Designing an antibody Fv against the single-stranded DNA-binding protein of Enterococcus plantarum

Target sequence: MERGSLMNADNLVVLNGRLTKEVDLRYSQNGNAVAKFTVAVSRSRKEQDGSRKADFHNCIAFLKTAEIIADHFIKGSMIGIVGELQDNNYEKDGVKHYNKQIVVDTFGFRESRASSDN

Starting heavy and light chains, each numbered sequentially: VH: QVQLVQSGGEVKKPGASVKVSCKASGYTSNYYSISWVRQAPGQGLEWMGWIEMNSGAANYEQKFQGRVTMTTDTSTGTAYMELRSLTSDDTAVYYCARKDLRNIYTDTIPGLDVWGQGTTVTVSS VL: DIQLTQSPDSLAVSLGERATINCKSSQSLFRSYQGKYRLAWYQQKPGQPPKLLIYWASDRFSGVPDRFSGSGSGTDFTLTISSLQAEDVAVYYCQQSHRRPWTFGGGTKVDIK

A model of the two together, with the target as the first chain:
Amino acid sequence: MERGSLMNADNLVVLNGRLTKEVDLRYSQNGNAVAKFTVAVSRSRKEQDGSRKADFHNCIAFLKTAEIIADHFIKGSMIGIVGELQDNNYEKDGVKHYNKQIVVDTFGFRESRASSDN
Amino acid sequence: QVQLVQSGGEVKKPGASVKVSCKASGYTSNYYSISWVRQAPGQGLEWMGWIEMNSGAANYEQKFQGRVTMTTDTSTGTAYMELRSLTSDDTAVYYCARKDLRNIYTDTIPGLDVWGQGTTVTVSS
Amino acid sequence: DIQLTQSPDSLAVSLGERATINCKSSQSLFRSYQGKYRLAWYQQKPGQPPKLLIYWASDRFSGVPDRFSGSGSGTDFTLTISSLQAEDVAVYYCQQSHRRPWTFGGGTKVDIK
């Protein structure tokens, strides 16, 4: 169990998809890195016109993970994500917004689907 | 034993395009990126952009946006850089160079460790 | 964008003597998770492509002779050739990979006096 003590077995998300835009890397006042990005994941079911809908998942990474993702992933990169789902709620102008984000635990590059896999 | 071998030099007229190839040998996967760097006569090194072999995603430096296209052929391990609307200012040696993506978790060698031999492109009337 | 300023633009050094090349960054290149600086040094001999010499500011790449050493911290970095050899005639470039766009220094030409 290489990353097990930090992973929550009751809350596990696995995504494989593409970045939709450049990674938003920022640093806190203490110099801690935070990276925000969005992963588009195609649905397996095709629509009547042969297209596939995509779901867009907001991801956040911290510290070492944030810096490495920002250095090596660009718009259109294939990425695999393992992390957990977390509330990202806020209130603006008296209106509550109920959002989710995925806190990244680990990640990796992925190949395009066009290649065969044995 | 990893090598990058580039296509031969070319002479072009202003307004033409050039497409330089960069073939990788000795690699066992496509988890690497190819950067393109050029050097005008007597000048320093200038980044053009890079492309990820595993995904085909490319990022171009602002100066070259709209004029450059980077592509891959993963079946042959070849990256391509096409520069359009050439002027005499594009006369340079064009290099490809590799970044290994397999080690990003450890980030053990943050640098371009393998370079092609360079391709001289001369733009003259 | 991070600017890298190399000095001097050129230097001539007698065989066996020390050559010192400086690179100054407009911003810190520090990465806290590694405890190191994302600065590399390349050697480019006449008619050849650049070759990686140093990464992480001070780590020698495989096959690089011990006479090459890198040092520095924050924004100030140095490449030292402790005993210059004839084959060390080249242009030397620093390069940062801390923030995109990644950038090169302007180069320092080293010749034999």

All structures and binding effects described here are computed, and none has been measured.

1. Heavy-chain A58L + light-chain R99V is predicted to bind far worse than the starting design. Light-chain R99 originally lies against target Y27, while heavy-chain A58 only grazes target I74. Valine may be too short to reach the tyrosine ring, or leucine may crowd its surroundings. The mutant cannot be placed reliably on the target, so neither idea can be checked.

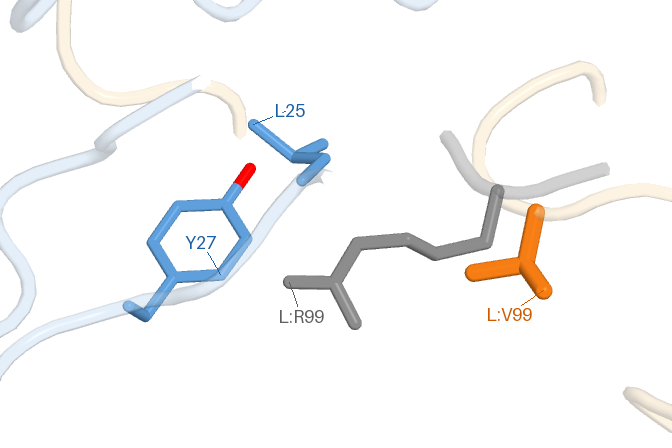
Light-chain R99V overlaid on the earlier pose near target L25 and Y27, with the old side chain gray, the new one orange and target residues blue. In every panel, a dashed line is a polar contact in that particular model; the text follows the consensus of the predictions, so the two can differ.

2. Heavy-chain E52R + light-chain R100K has little predicted effect on binding. Heavy-chain residue 52 trades a hydrogen bond to target S77 for one to the H72 backbone, and still touches F109. Light-chain residue 100 loses its salt bridge to target E22 but bonds to the backbones of A70 and F73. The pose shifts, bringing the light chain to target Y27 and G31 while heavy-chain N54 loses its bonds to target R110 and S112. Gains and losses appear to cancel, and the starting design is kept.

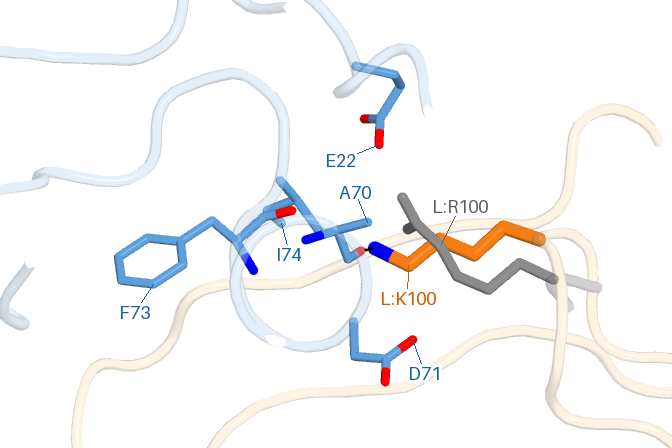
Light-chain R100K with target E22, A70, D71 and F73.

3. With light-chain Y33M+R38S, the modelled binder holds the target much more loosely. Before the change, Y33 rests against target K64 and E67, and R38 forms a salt bridge with target D71. No dependable pose emerges afterwards. Serine lacks arginine's charge and reach, and methionine lacks tyrosine's flat ring, so either could be responsible.

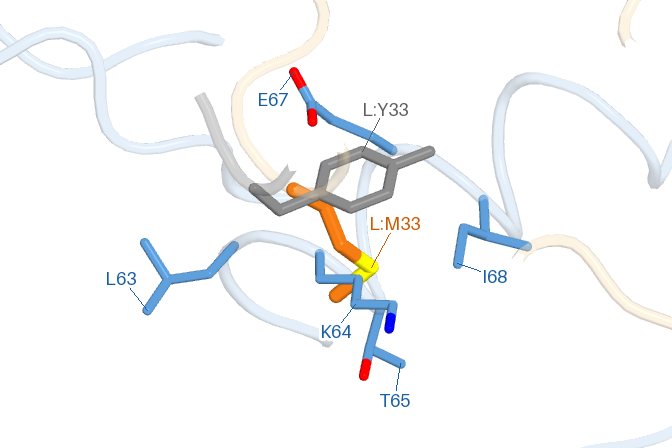
Light-chain Y33M overlaid on the earlier pose beside target K64, E67 and I68.

4. Heavy-chain A57Y+Y105L is expected to leave the binder far less able to bind. The small A57 sits against target I74 and G76, where a tyrosine may not fit. Heavy-chain Y105 touches target F107 and hydrogen-bonds to its backbone, and a leucine side chain offers no polar group. Without a trustworthy structure of the mutant, the cause remains open.

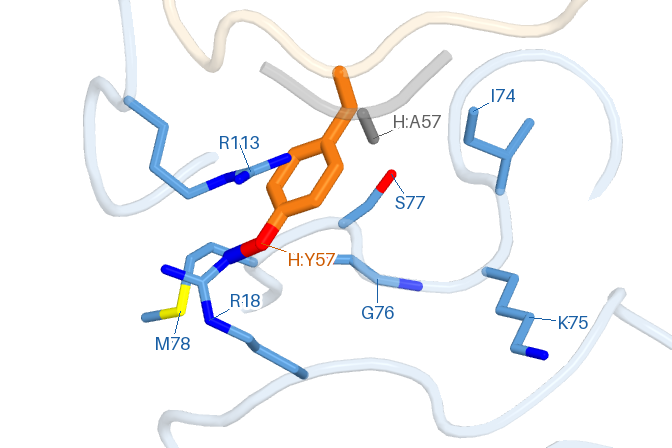
Heavy-chain A57Y with target R18, I74, G76 and M78.

5. If heavy-chain I104R + light-chain S97E is made, the binder is predicted to bind about equally well. Heavy-chain I104 nestles among target I68, H72, F73, F107 and F109, a largely hydrophobic patch, whereas the arginine keeps only H72. Light-chain S97 brushes target D71, and the glutamate finds no lasting partner. The mutant adopts a different pose, so the tie does not show that this patch accepts a charge. The starting design remains the best design so far.

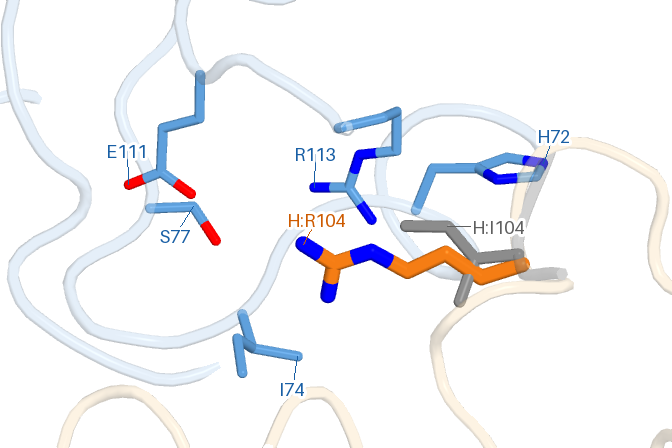
Heavy-chain I104R, with the old binder overlaid on the new pose, near target H72, I74 and S77.

6. Computed binding after heavy-chain S55G+L101G is far worse than that of the best design so far. S55 ordinarily meets target S77 and M78, and heavy-chain L101 leans on target F109. Glycine removes both side chains and makes the loops more flexible. Either effect might explain why the mutant has no well-defined position on the target.

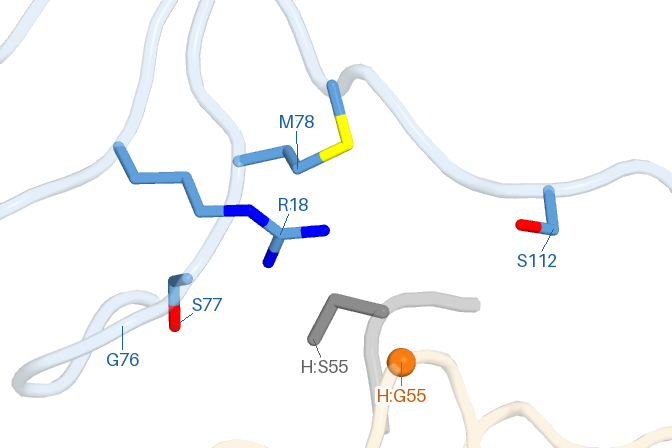
Heavy-chain S55G with target R18, S77 and M78.

7. For heavy-chain N59F+K99R, the prediction is enhanced binding. N59 only skims target E22 and I74, but phenylalanine settles against I74, a suitable nonpolar partner. Heavy-chain K99 hardly reaches target H72, while the longer arginine hydrogen-bonds to it. Elsewhere, heavy-chain D107 escapes a close approach to the like-charged target D71, although heavy-chain Y105 loses its bond to target F107 and light-chain Y33 its contact with target E67. Either mutation could supply the gain, and both are carried forward.

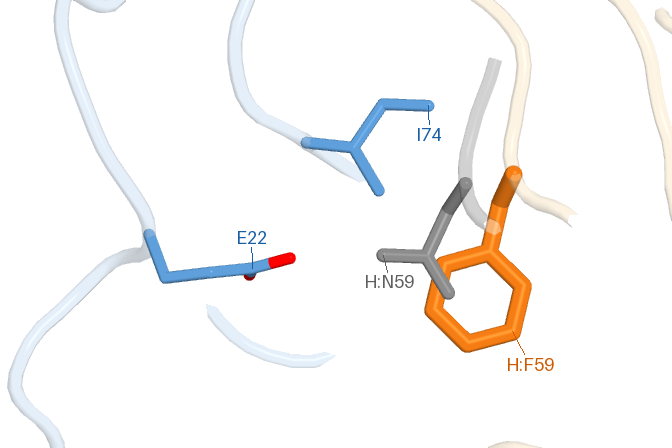
Heavy-chain N59F with target E22 and I74.

8. Once heavy-chain N54T+A58F is added, the binder is predicted to grip far more loosely, with no reliable pose. N54 hydrogen-bonds to the backbones of target R110 and S112, an arrangement that branched threonine may distort. Heavy-chain A58 lies just within reach of target I74. Both mutants that enlarge this alanine fare badly, which suggests limited room, though each carries a second mutation.

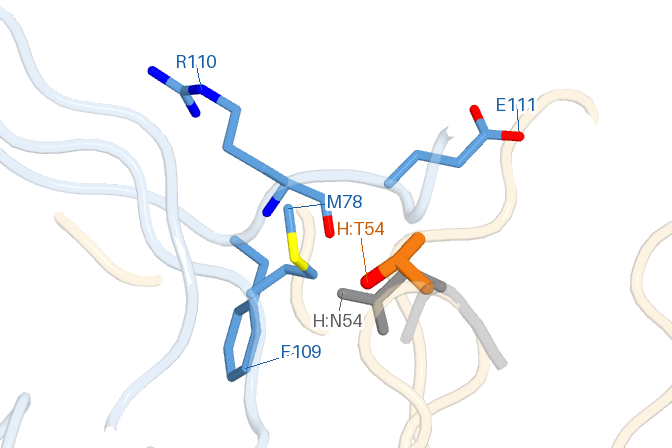
Heavy-chain N54T overlaid on the earlier pose near target M78, F109 and R110.

9. Heavy-chain Y105E+P110S is expected to leave the binder better able to bind. Tyrosine touches target T106 and F107, and glutamate retains the F107 contact, so a ring seems unnecessary here. Heavy-chain residue 110 makes no consistent contact in either form. Nearby, heavy-chain D107 gains a hydrogen bond to target H72, despite again approaching the negative D71. The loop may have adjusted favorably, but the mutated residues' own contacts do not explain the gain. Both mutations are kept.

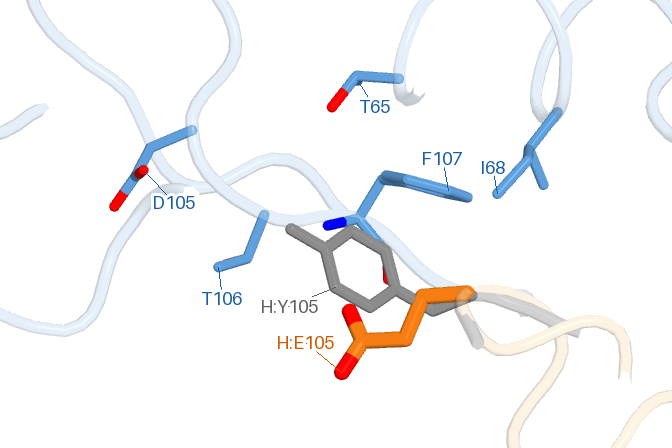
Heavy-chain Y105E with target I68, T106 and F107.

10. If heavy-chain N30K + light-chain Y33W is made, predicted binding is worse. Lysine replaces a hydrogen bond to target E111 with a salt bridge. Tryptophan still covers target K64, E67 and I68, but loses tyrosine's hydrogen bond to D71. Heavy-chain D107 also loses its bond to target H72, and heavy-chain Y31 its packing against target E111. The new charge pair apparently cannot repay these losses.

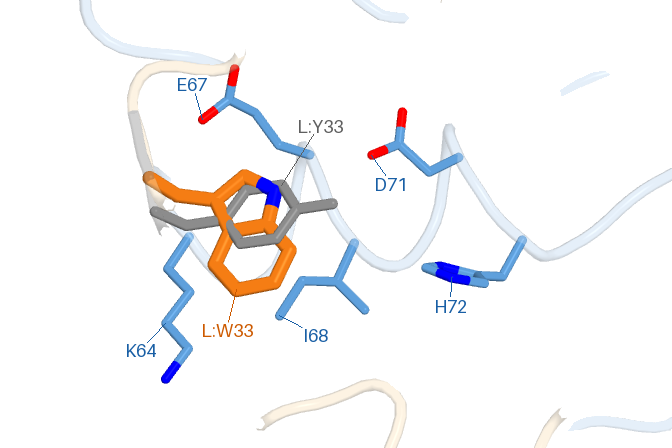
Light-chain Y33W with target K64, E67, I68 and D71.

11. Modelled binding after heavy-chain S55T + light-chain R31H falls far below that of the best design so far. Threonine stays against target M78 but lacks the backbone hydrogen bond that serine makes to target R18. Light-chain R31 forms a salt bridge with target D71, which the shorter, mostly neutral histidine scarcely reaches. Heavy-chain hydrogen bonds to target E111 and H72 also disappear, so the lost salt bridge is probably only part of the cost.

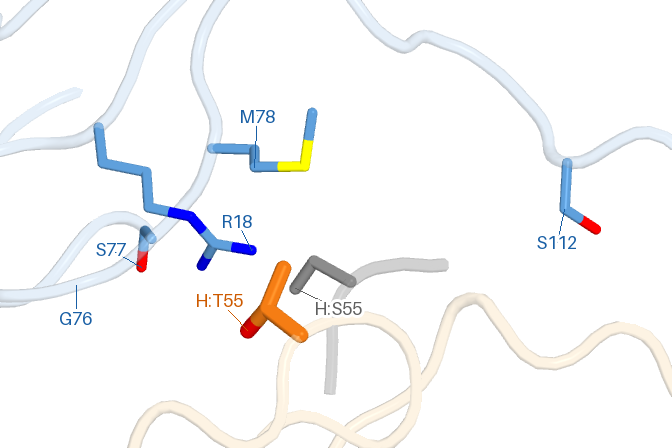
Heavy-chain S55T with target R18, S77 and M78.

12. Heavy-chain Y31S + light-chain R100Y sharply reduces predicted binding and leaves the pose uncertain. Heavy-chain Y31 spans target F109, R110 and E111, a surface too broad for serine. Light-chain R100 pairs with target E22, bonds to the D71 backbone and touches I74. Since lysine is tolerated there in mutant 2, a flexible positive side chain may be what matters, although neither mutant isolates the position.

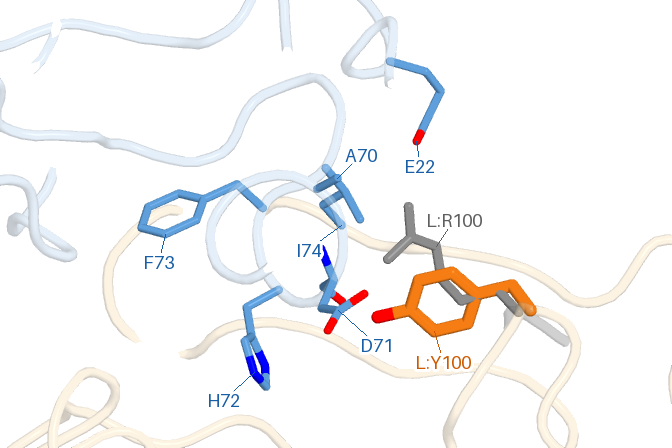
Light-chain R100Y overlaid on the earlier pose near target E22, D71 and I74.

13. With heavy-chain G111A + light-chain S32R, the binder is computed to hold the target more tightly. Light-chain residue 32 exchanges a hydrogen bond to target E67 for one to the backbone of target G31. Its neighbor, light-chain Y33, now touches target A33 and bonds to its backbone. Heavy-chain residue 111 has no persistent contact before or after, though alanine may stiffen the loop. The wider light-chain footprint is a plausible but unproven cause, and both mutations are carried forward.

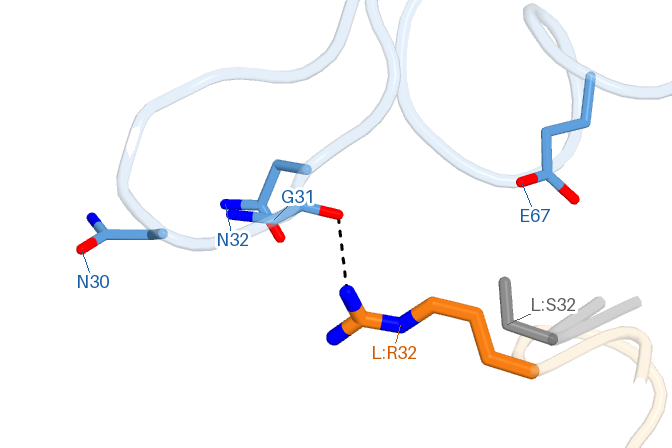
Light-chain S32R with target N30, G31, N32 and E67.

14. Light-chain Y33R+R38T is expected to leave the binder much less able to bind. By now Y33 fits against target A33, L63, K64 and E67, while light-chain R38 pairs with target D71 and hydrogen-bonds to H72. An arginine beside target K64 could be repelled, and threonine cannot form the salt bridge. No convincing pose is found, just as when these two positions change in mutant 3.

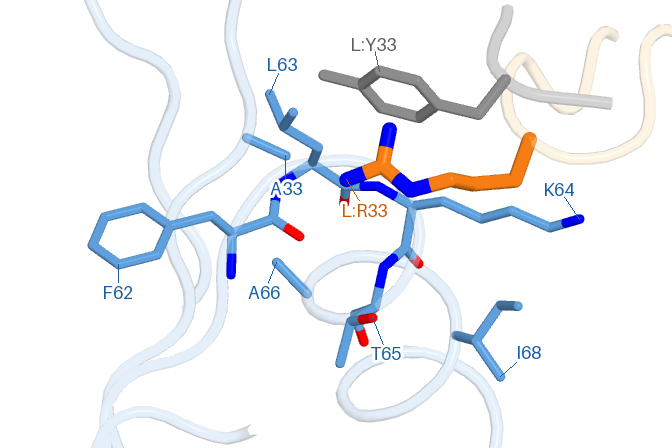
Light-chain Y33R overlaid on the earlier pose near target A33, L63 and K64.

The best design overall is mutant 13, which carries heavy-chain N59F+K99R+Y105E+P110S+G111A and light-chain S32R. It is predicted to bind far better than the starting design, and its interface is modelled with confidence.

Final sequences: VH: QVQLVQSGGEVKKPGASVKVSCKASGYTSNYYSISWVRQAPGQGLEWMGWIEMNSGAAFYEQKFQGRVTMTTDTSTGTAYMELRSLTSDDTAVYYCARRDLRNIETDTISALDVWGQGTTVTVSS VL: DIQLTQSPDSLAVSLGERATINCKSSQSLFRRYQGKYRLAWYQQKPGQPPKLLIYWASDRFSGVPDRFSGSGSGTDFTLTISSLQAEDVAVYYCQQSHRRPWTFGGGTKVDIK

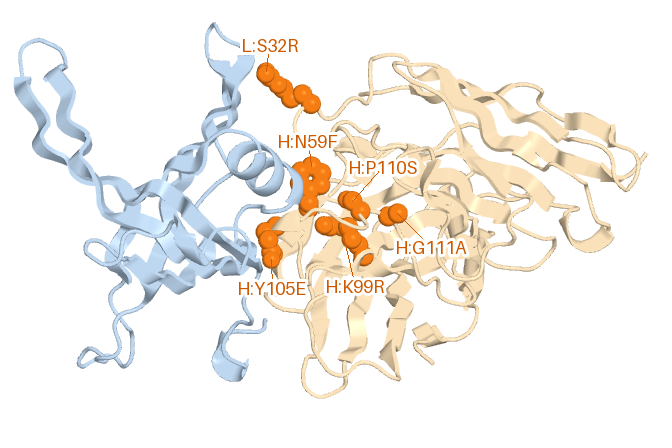
The whole final complex, with the target pale blue, the binder pale orange and side chains that differ from the start as orange spheres.

What does this target want from a binder? The predictions favor long, positive light-chain side chains facing its acidic residues: R31 at target E67 and D71, R38 at target D71, and R100 at target E22. Light-chain R32 and Y33 extend the interface to the target backbone at G31 and A33, with tyrosine supplying both a ring and a hydrogen bond.

On the heavy chain, they favor nonpolar cover from W50, A57 and F59 around target I74, and from L101 and I104 around target F109. Polar heavy-chain residues complete the fit: R99 and D107 bond to target H72, E52 to target S77, and S55 to target R18, while N30, Y31 and N54 hold the target stretch from R110 to S112.

The predictions disfavor neutral replacements for the salt-bridging light-chain arginines or light-chain R99, and any tested replacement of light-chain Y33. On the heavy chain, they disfavor bulk at 57 or 58, threonine at 54 or 55, and trimming Y31, S55 or L101. Because every mutation is tested with a partner, each of these preferences is an inference from pairs.